Student: Which surface of the target does this nanobody cover?

Tutor: It covers a patch of strands and neighbouring loops on a DUF1579 domain-containing protein from Actinomycetes. The structures and affinity changes we discuss are all computed, not measured.

Student: These are the sequences, each numbered sequentially, with no antibody numbering scheme.

Target: MDDELRRLDRLTGTWKVTGGVTGTTTYEWLDGGHFLVQRGVLDHDGHRVSMTEIIGRDHPFGEEPGTEIKARAYDADGNTLDYVYELDGDTLTIWGGFKGSPGYFRGTFDATGDRLTGDWVYPGGGYHAEMERIA

Starting nanobody: QVQLQESGGGLVQPGGSLRLSCIASGRILDSEIVGWFRQVPGKERTFVSGISWKDGSTYYVNSVKGRFTISRDRAKNTVYLQMNSLKPEDTAVYYCAAGRLFSSDFYWGQGTQVTVSS

Structure prediction before any mutation:
Amino acid sequence: MDDELRRLDRLTGTWKVTGGVTGTTTYEWLDGGHFLVQRGVLDHDGHRVSMTEIIGRDHPFGEEPGTEIKARAYDADGNTLDYVYELDGDTLTIWGGFKGSPGYFRGTFDATGDRLTGDWVYPGGGYHAEMERIA
Amino acid sequence: QVQLQESGGGLVQPGGSLRLSCIASGRILDSEIVGWFRQVPGKERTFVSGISWKDGSTYYVNSVKGRFTISRDRAKNTVYLQMNSLKPEDTAVYYCAAGRLFSSDFYWGQGTQVTVSS
Repeated sequence: MDDELRRLDRLTGTWKVTGGVTGTTTYEWLDGGHFLVQRGVLDHDGHRVSMTEIIGRDHPFGEEPGTEIKARAYDADGNTLDYVYELDGDTLTIWGGFKGSPGYFRGTFDATGDRLTGDWVYPGGGYHAEMERIA
Repeated sequence: QVQLQESGGGLVQPGGSLRLSCIASGRILDSEIVGWFRQVPGKERTFVSGISWKDGSTYYVNSVKGRFTISRDRAKNTVYLQMNSLKPEDTAVYYCAAGRLFSSDFYWGQGTQVTVSS
């Protein structure tokens, strides 16, 4: 299993999220196994919002797929947010907008693979986040 | 609609310096970051350095920290990248870009070639 996108299978399932945001999120593959979908309901500072995120490589029809694992999130407030995912061993990095961004998440799966602990970092702020698989 | 035009690329020996300029036509928003990406043929564009338009906070990837310095002149609508101690691995097309954090909808220039070769 040497495909970085397929290694994101580690995210599949339902997770309880705690820390700087709280709630529940679920990851599942779309048919065909080329896109991972996150659907969640998260509360940040008392503002509860649902979101859907599609994660995968760009593949213009008739061309080679891109190399980066890209994502776009859509939330109930109407925001669209873009990300780049990287998984290096047990370390998940989610760059805000583009690789190398000053806004990013970095976290590490524990030995069971059922707990992911990390931080969002961005100009002027940040928060700690923990995810625990519950199904 | 903002248009970006790069200049200052060229051929330089290892250890040398270049200064890239990026002039914007149109208004850069205070909420935007303006910066530089670079691309080696066959690879994706990668972030190099950026500067917050509002407060001038600067950002660098580790491979250029201490060697590159980004700055801006709000009055001239211009961003500069001073590149010192250049290495062959810095060889790339350098693109000026502007956009909001957490967005991939950046405005891009046409690029300027930087070649570091002995």

Every mutation is in the nanobody. What does I33->F in CDR1 do?

Tutor: It is expected to enhance affinity. I33 has no stable contact with the target, whereas phenylalanine reaches the target's F98 and P102. Its broad ring probably suits these nonpolar loop residues. Binder S104 also gains hydrogen bonds to target T80, losing a backbone one to D82. This becomes the working design.

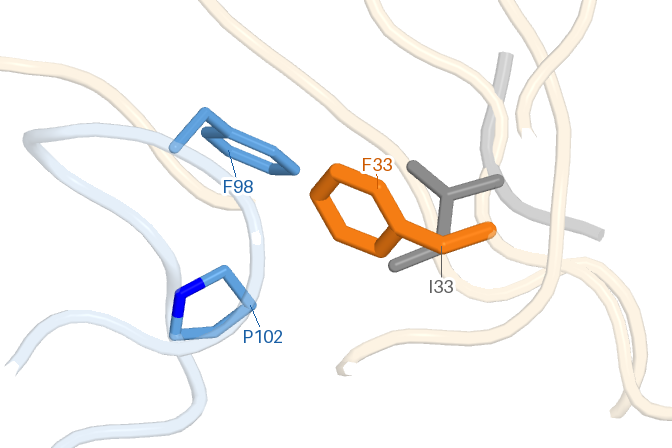
I33->F beside target F98 and P102, with the old side chain gray, the new one orange and target residues blue. In every panel, a dashed line is a polar contact in that particular model; a bond that most other predictions lack is treated as absent in the text.

Student: What about V34->I + F106->M, in CDR1 and CDR3?

Tutor: The pair is expected to reduce affinity. Position 34 has no lasting target contact either way, and methionine touches target F98 as phenylalanine does. Binder L101 loses F98, and S104 swaps target T80 for D82. We cannot tell which mutation is responsible, and neither is kept.

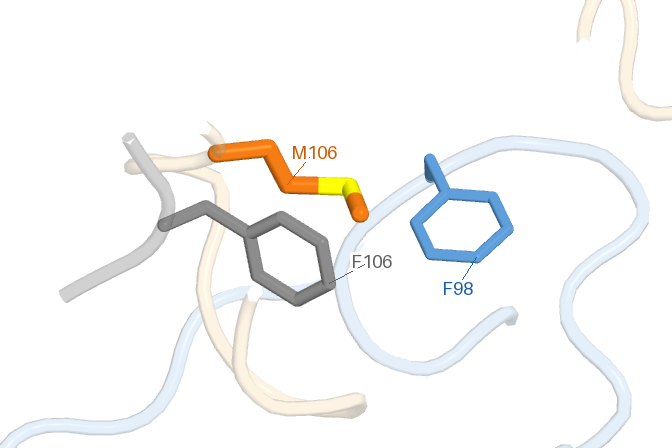
F106->M with target F98.

Student: And L101->Y + S104->G, both in CDR3?

Tutor: These are expected to reduce affinity greatly. Tyrosine retains leucine's contacts with target P102 and P123 but misses F98. Glycine gives up serine's hydrogen bonds to target T80, making a backbone bond to D82 instead. Either loss could matter.

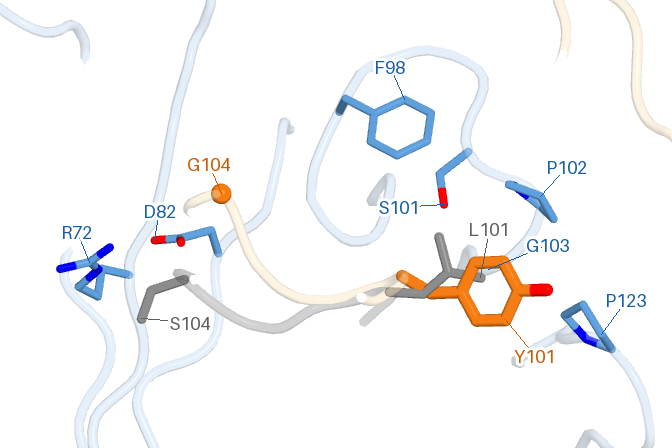
L101->Y + S104->G with target D82, F98, P102 and P123.

Student: How does F102->L in CDR3 fare?

Tutor: Affinity is expected to fall. Binder F102 lies against target Y83, G96, G103 and W120, and forms a backbone hydrogen bond with D82. Leucine preserves that bond but loses G103 and W120, suggesting it is too small for the space. A new salt bridge from binder E44 to target K70 apparently doesn't compensate.

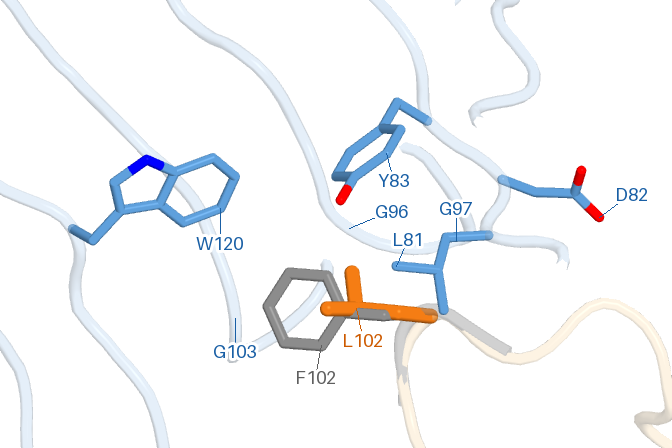
F102->L with target Y83, G96, G103 and W120.

Student: What happens with F33->Y + L101->F?

Tutor: A large reduction in affinity is expected. Y33 lacks the contacts F33 makes with target F98 and P102, and F101 touches the target's two prolines but not F98. The nanobody also settles differently, with its E44 pairing with target K99. The weaker hold on F98 may explain the result, though both mutations are suspects.

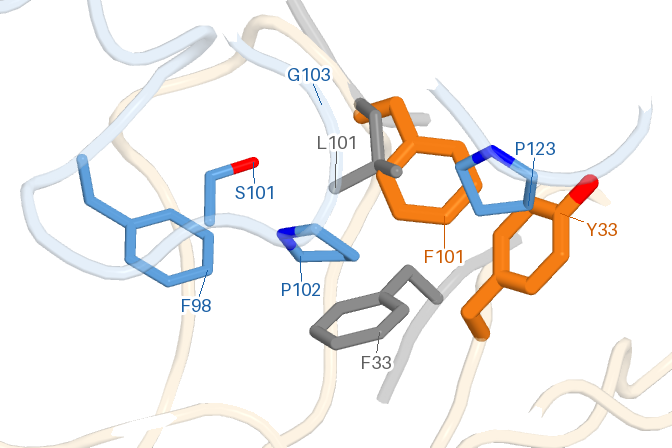
F33->Y + L101->F with target F98, P102 and P123.

Student: And F102->Q + F106->I?

Tutor: Together they are expected to reduce affinity sharply. The nanobody cannot be placed reliably, so there are no new contacts to read. The two rings being replaced touch target Y83, W120 and F98. Polar glutamine plausibly suits the aromatic surroundings of position 102 poorly, but its effect isn't isolated.

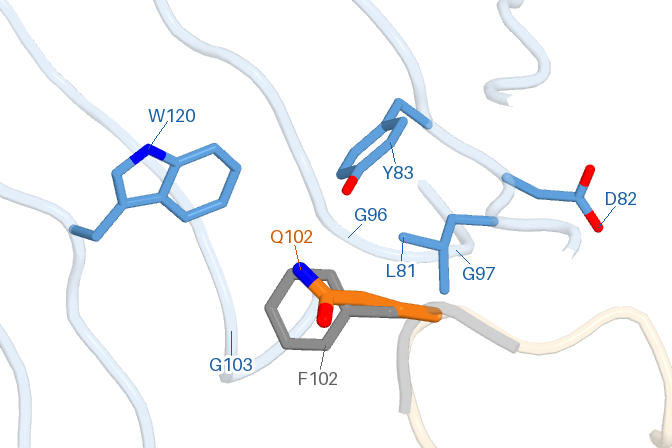
F102->Q with target D82, Y83 and W120.

Student: What does F106->R do alone?

Tutor: It is expected to leave affinity about the same. Arginine still rests against target F98, while binder S104 trades T80 for D82. Position 106 seems not to need a ring, perhaps because arginine's long stem offers some nonpolar surface. The working design keeps F106.

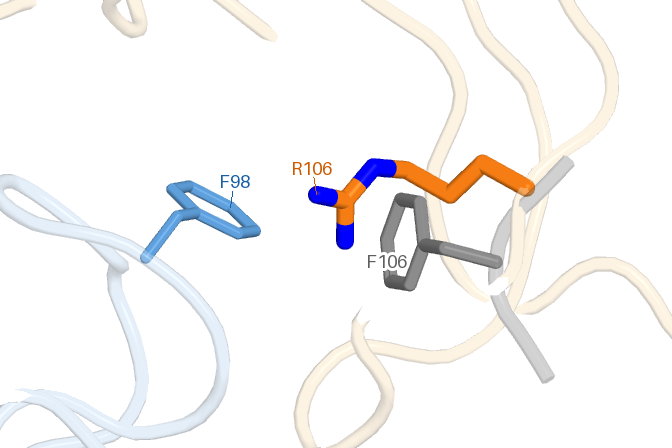
F106->R with target F98.

Student: What about S52->M in CDR2?

Tutor: This one is expected to enhance affinity. Serine only grazes target P123, whereas methionine lies against it. The longer, nonpolar side chain likely closes a gap beside the proline ring. M52 joins F33 in the working design.

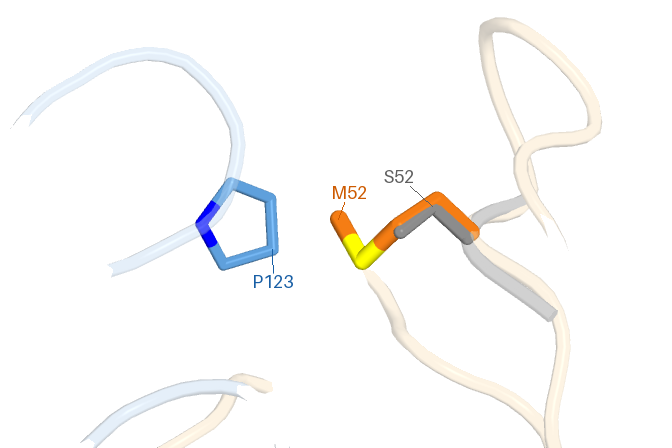
S52->M with target P123.

Student: How about Y59->H, also in CDR2?

Tutor: Expected affinity drops steeply. Tyrosine sits against target P102, but histidine touches F98 instead, and the nanobody moves. Binder E44 also loses its contacts with target T67 and E68. The smaller, more polar ring may be a poor partner for the proline.

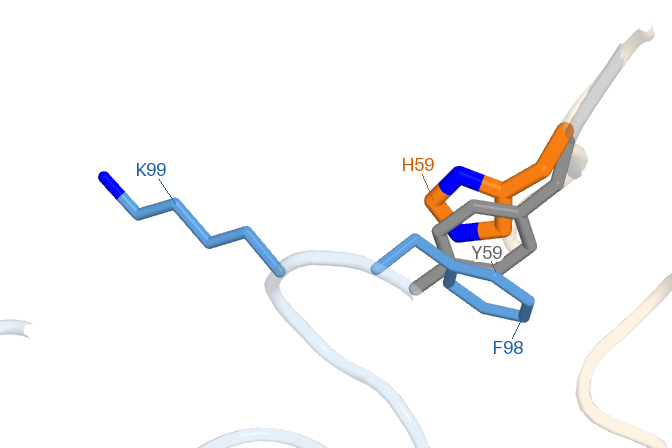
Y59->H with target F98 and K99, the old binder overlaid on the new pose.

Student: And Y59->I?

Tutor: It is expected to reduce affinity. Isoleucine meets target P123 rather than P102. The nanobody is again repositioned, with its F33 losing target F98 and gaining P123. Nonpolar character alone seems insufficient here, so tyrosine's length or flat face may matter.

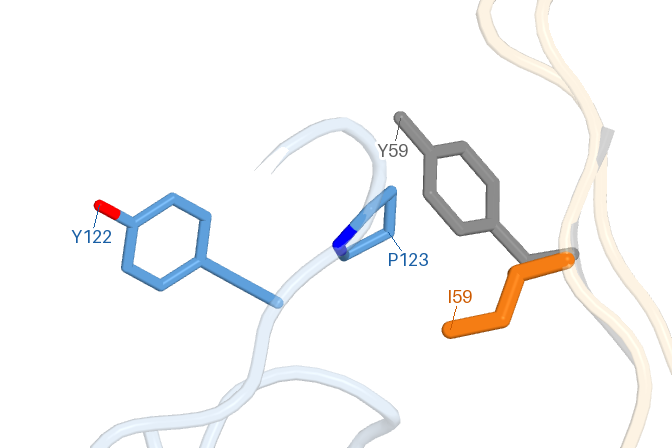
Y59->I with target Y122 and P123, the old binder overlaid on the new pose.

Student: What comes of S104->F + F106->K?

Tutor: They are expected to enhance affinity greatly. In place of serine's hydrogen bonds to target T80, F104 lies across K70, D82, Y83 and G97, and its backbone bonds to D82. K106 contacts target F98, which F106 only brushes in the working design. Binder F102 adds target L81, and binder D105 forms a salt bridge with R72, although it also sits near the similarly charged D82. The broader interface probably explains the gain, but this candidate alone cannot divide the credit. Both mutations enter the working design.

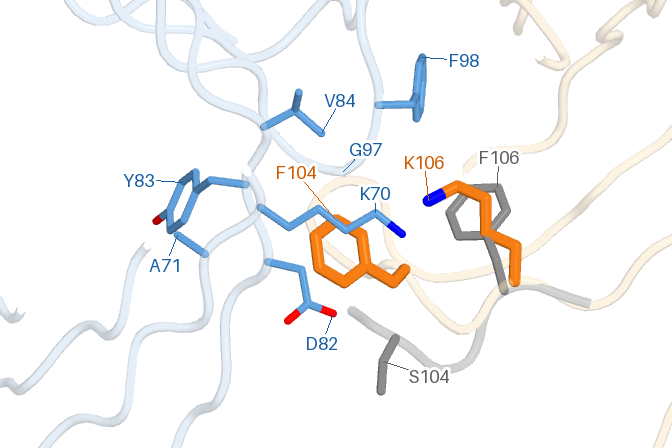
S104->F + F106->K with target K70, D82, Y83, G97 and F98, the old binder overlaid on the new pose.

Student: From there, what does F102->G do?

Tutor: It is expected to reduce affinity severely. The backbone bond to target D82 survives, but the contacts with L81, Y83, G96, G103 and W120 vanish. Binder F104 also loses target Y83 and G97, suggesting that the ring at 102 helps seat its neighbour.

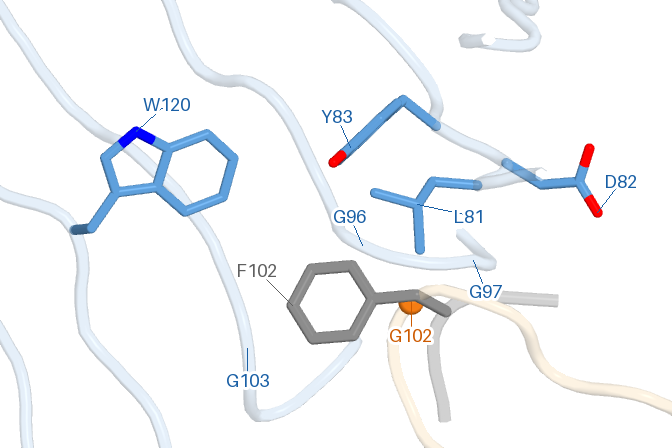
F102->G with target L81, D82, Y83 and W120.

Student: And F33->S + Y59->R?

Tutor: Much lower affinity is expected, and no trustworthy arrangement of the complex emerges. F33 and Y59 between them cover target F98, P102 and P123. A small polar residue and a charged one probably match that nonpolar surface badly, though their effects can't be separated.

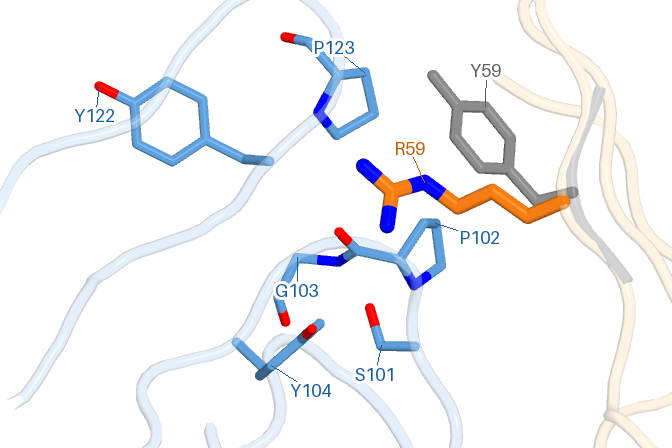
Y59->R with target P102 and P123, the variant overlaid on the earlier design's pose.

Student: What if F104->S restores the serine while K106 stays?

Tutor: That is expected to reduce affinity greatly. Serine hydrogen-bonds to target D82 but does not reach K70, Y83 or G97, and binder F102 loses L81. This isolates position 104: the phenylalanine is important to the earlier predicted gain, which K106 cannot sustain alone.

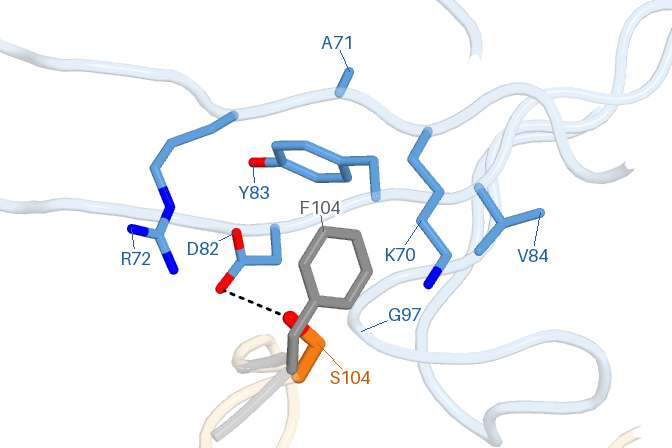
F104->S with target K70, D82, Y83 and G97.

Student: How do F33->Y + F102->S fare?

Tutor: Here affinity is expected to fall sharply, and the nanobody's placement is too uncertain to interpret. Serine removes the ring that lies against target Y83 and W120, a likely cost given the leucine and glycine results. Tyrosine adds a hydroxyl to the ring serving target F98 and P102, but its own effect remains unknown.

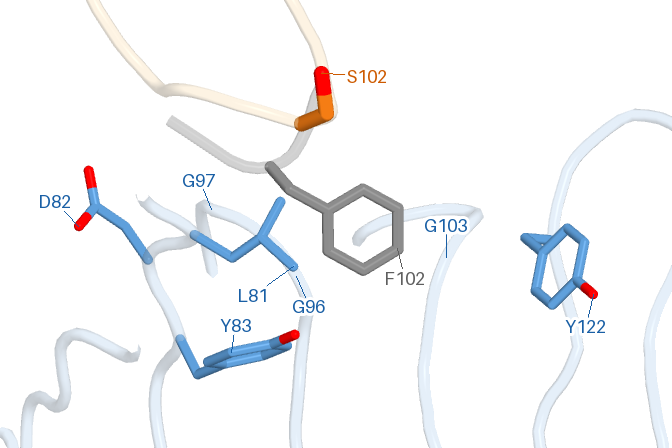
F102->S with target L81, D82 and Y83, the variant overlaid on the earlier design's pose.

Student: What about Y59->Q?

Tutor: It is expected to reduce affinity. Glutamine touches target P102 and P123 just as tyrosine does, so the contacts don't explain the difference. An aromatic face may simply fit against prolines better than a flexible amide.

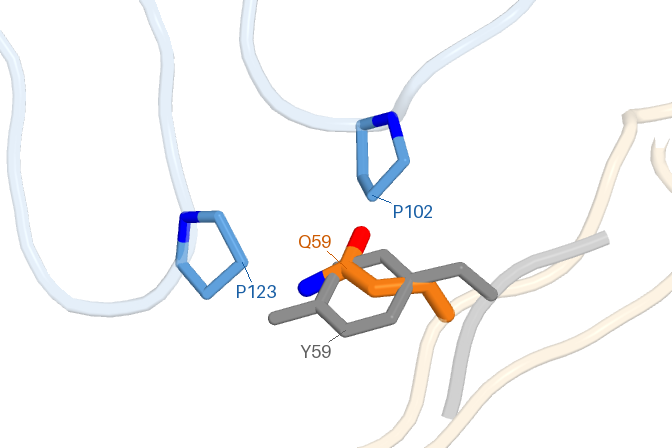
Y59->Q with target P102 and P123.

Student: And F104->L?

Tutor: A large loss of affinity is expected. Leucine keeps target D82 and G97, including the backbone bond, but misses K70 and Y83. Binder K106 also loses target F98. Taken with serine, this suggests that the site needs a broad ring to span it.

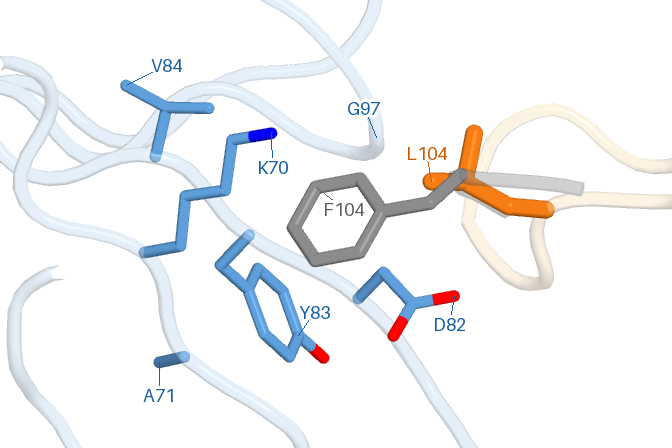
F104->L with target K70, D82, Y83 and G97.

Student: What does L101->I do?

Tutor: It is expected to reduce affinity greatly. Isoleucine holds target P102 and P123 but loses F98, as tyrosine and phenylalanine do at this position. Binder Y59 loses target P123, while F102 gains Y122. Leucine and isoleucine are the same size, so shape is the likely cause.

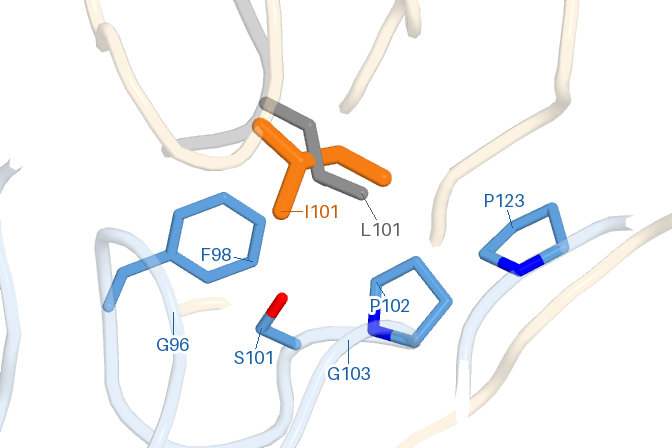
L101->I with target F98, P102 and P123.

Student: Which design comes out best overall?

Tutor: The one carrying I33->F + S52->M + S104->F + F106->K. It is expected to have far higher affinity than the start, and its interface is predicted with confidence.

Final nanobody: QVQLQESGGGLVQPGGSLRLSCIASGRILDSEFVGWFRQVPGKERTFVSGIMWKDGSTYYVNSVKGRFTISRDRAKNTVYLQMNSLKPEDTAVYYCAAGRLFSFDKYWGQGTQVTVSS

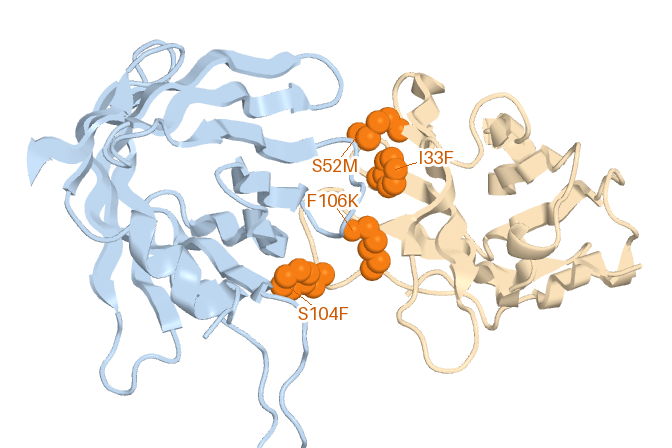
The whole final complex, with the target pale blue, the binder pale orange and side chains that differ from the start as orange spheres.

Student: So what does this target want from a binder?

Tutor: The predictions favor close nonpolar cover of two adjoining areas. On the strands, they favor phenylalanine at binder 102, against target L81, Y83 and W120, and at 104, across K70, D82, Y83 and G97. Both positions also hydrogen-bond to target D82 through their backbones, and binder D105 pairs with target R72.

Over the target's loop residues F98, P102 and P123, they favor phenylalanine at binder 33, methionine at 52, tyrosine at 59 and leucine at 101. Framework F37 and F47 also touch target F98, though neither is varied. Position 106 appears to tolerate a long, positively charged side chain.

The predictions argue against smaller side chains at 102 or 104, histidine, isoleucine or glutamine at 59, and replacements at 101 that lose target F98. Even one nonpolar residue swapped for another can lower expected affinity when its shape doesn't suit the surface.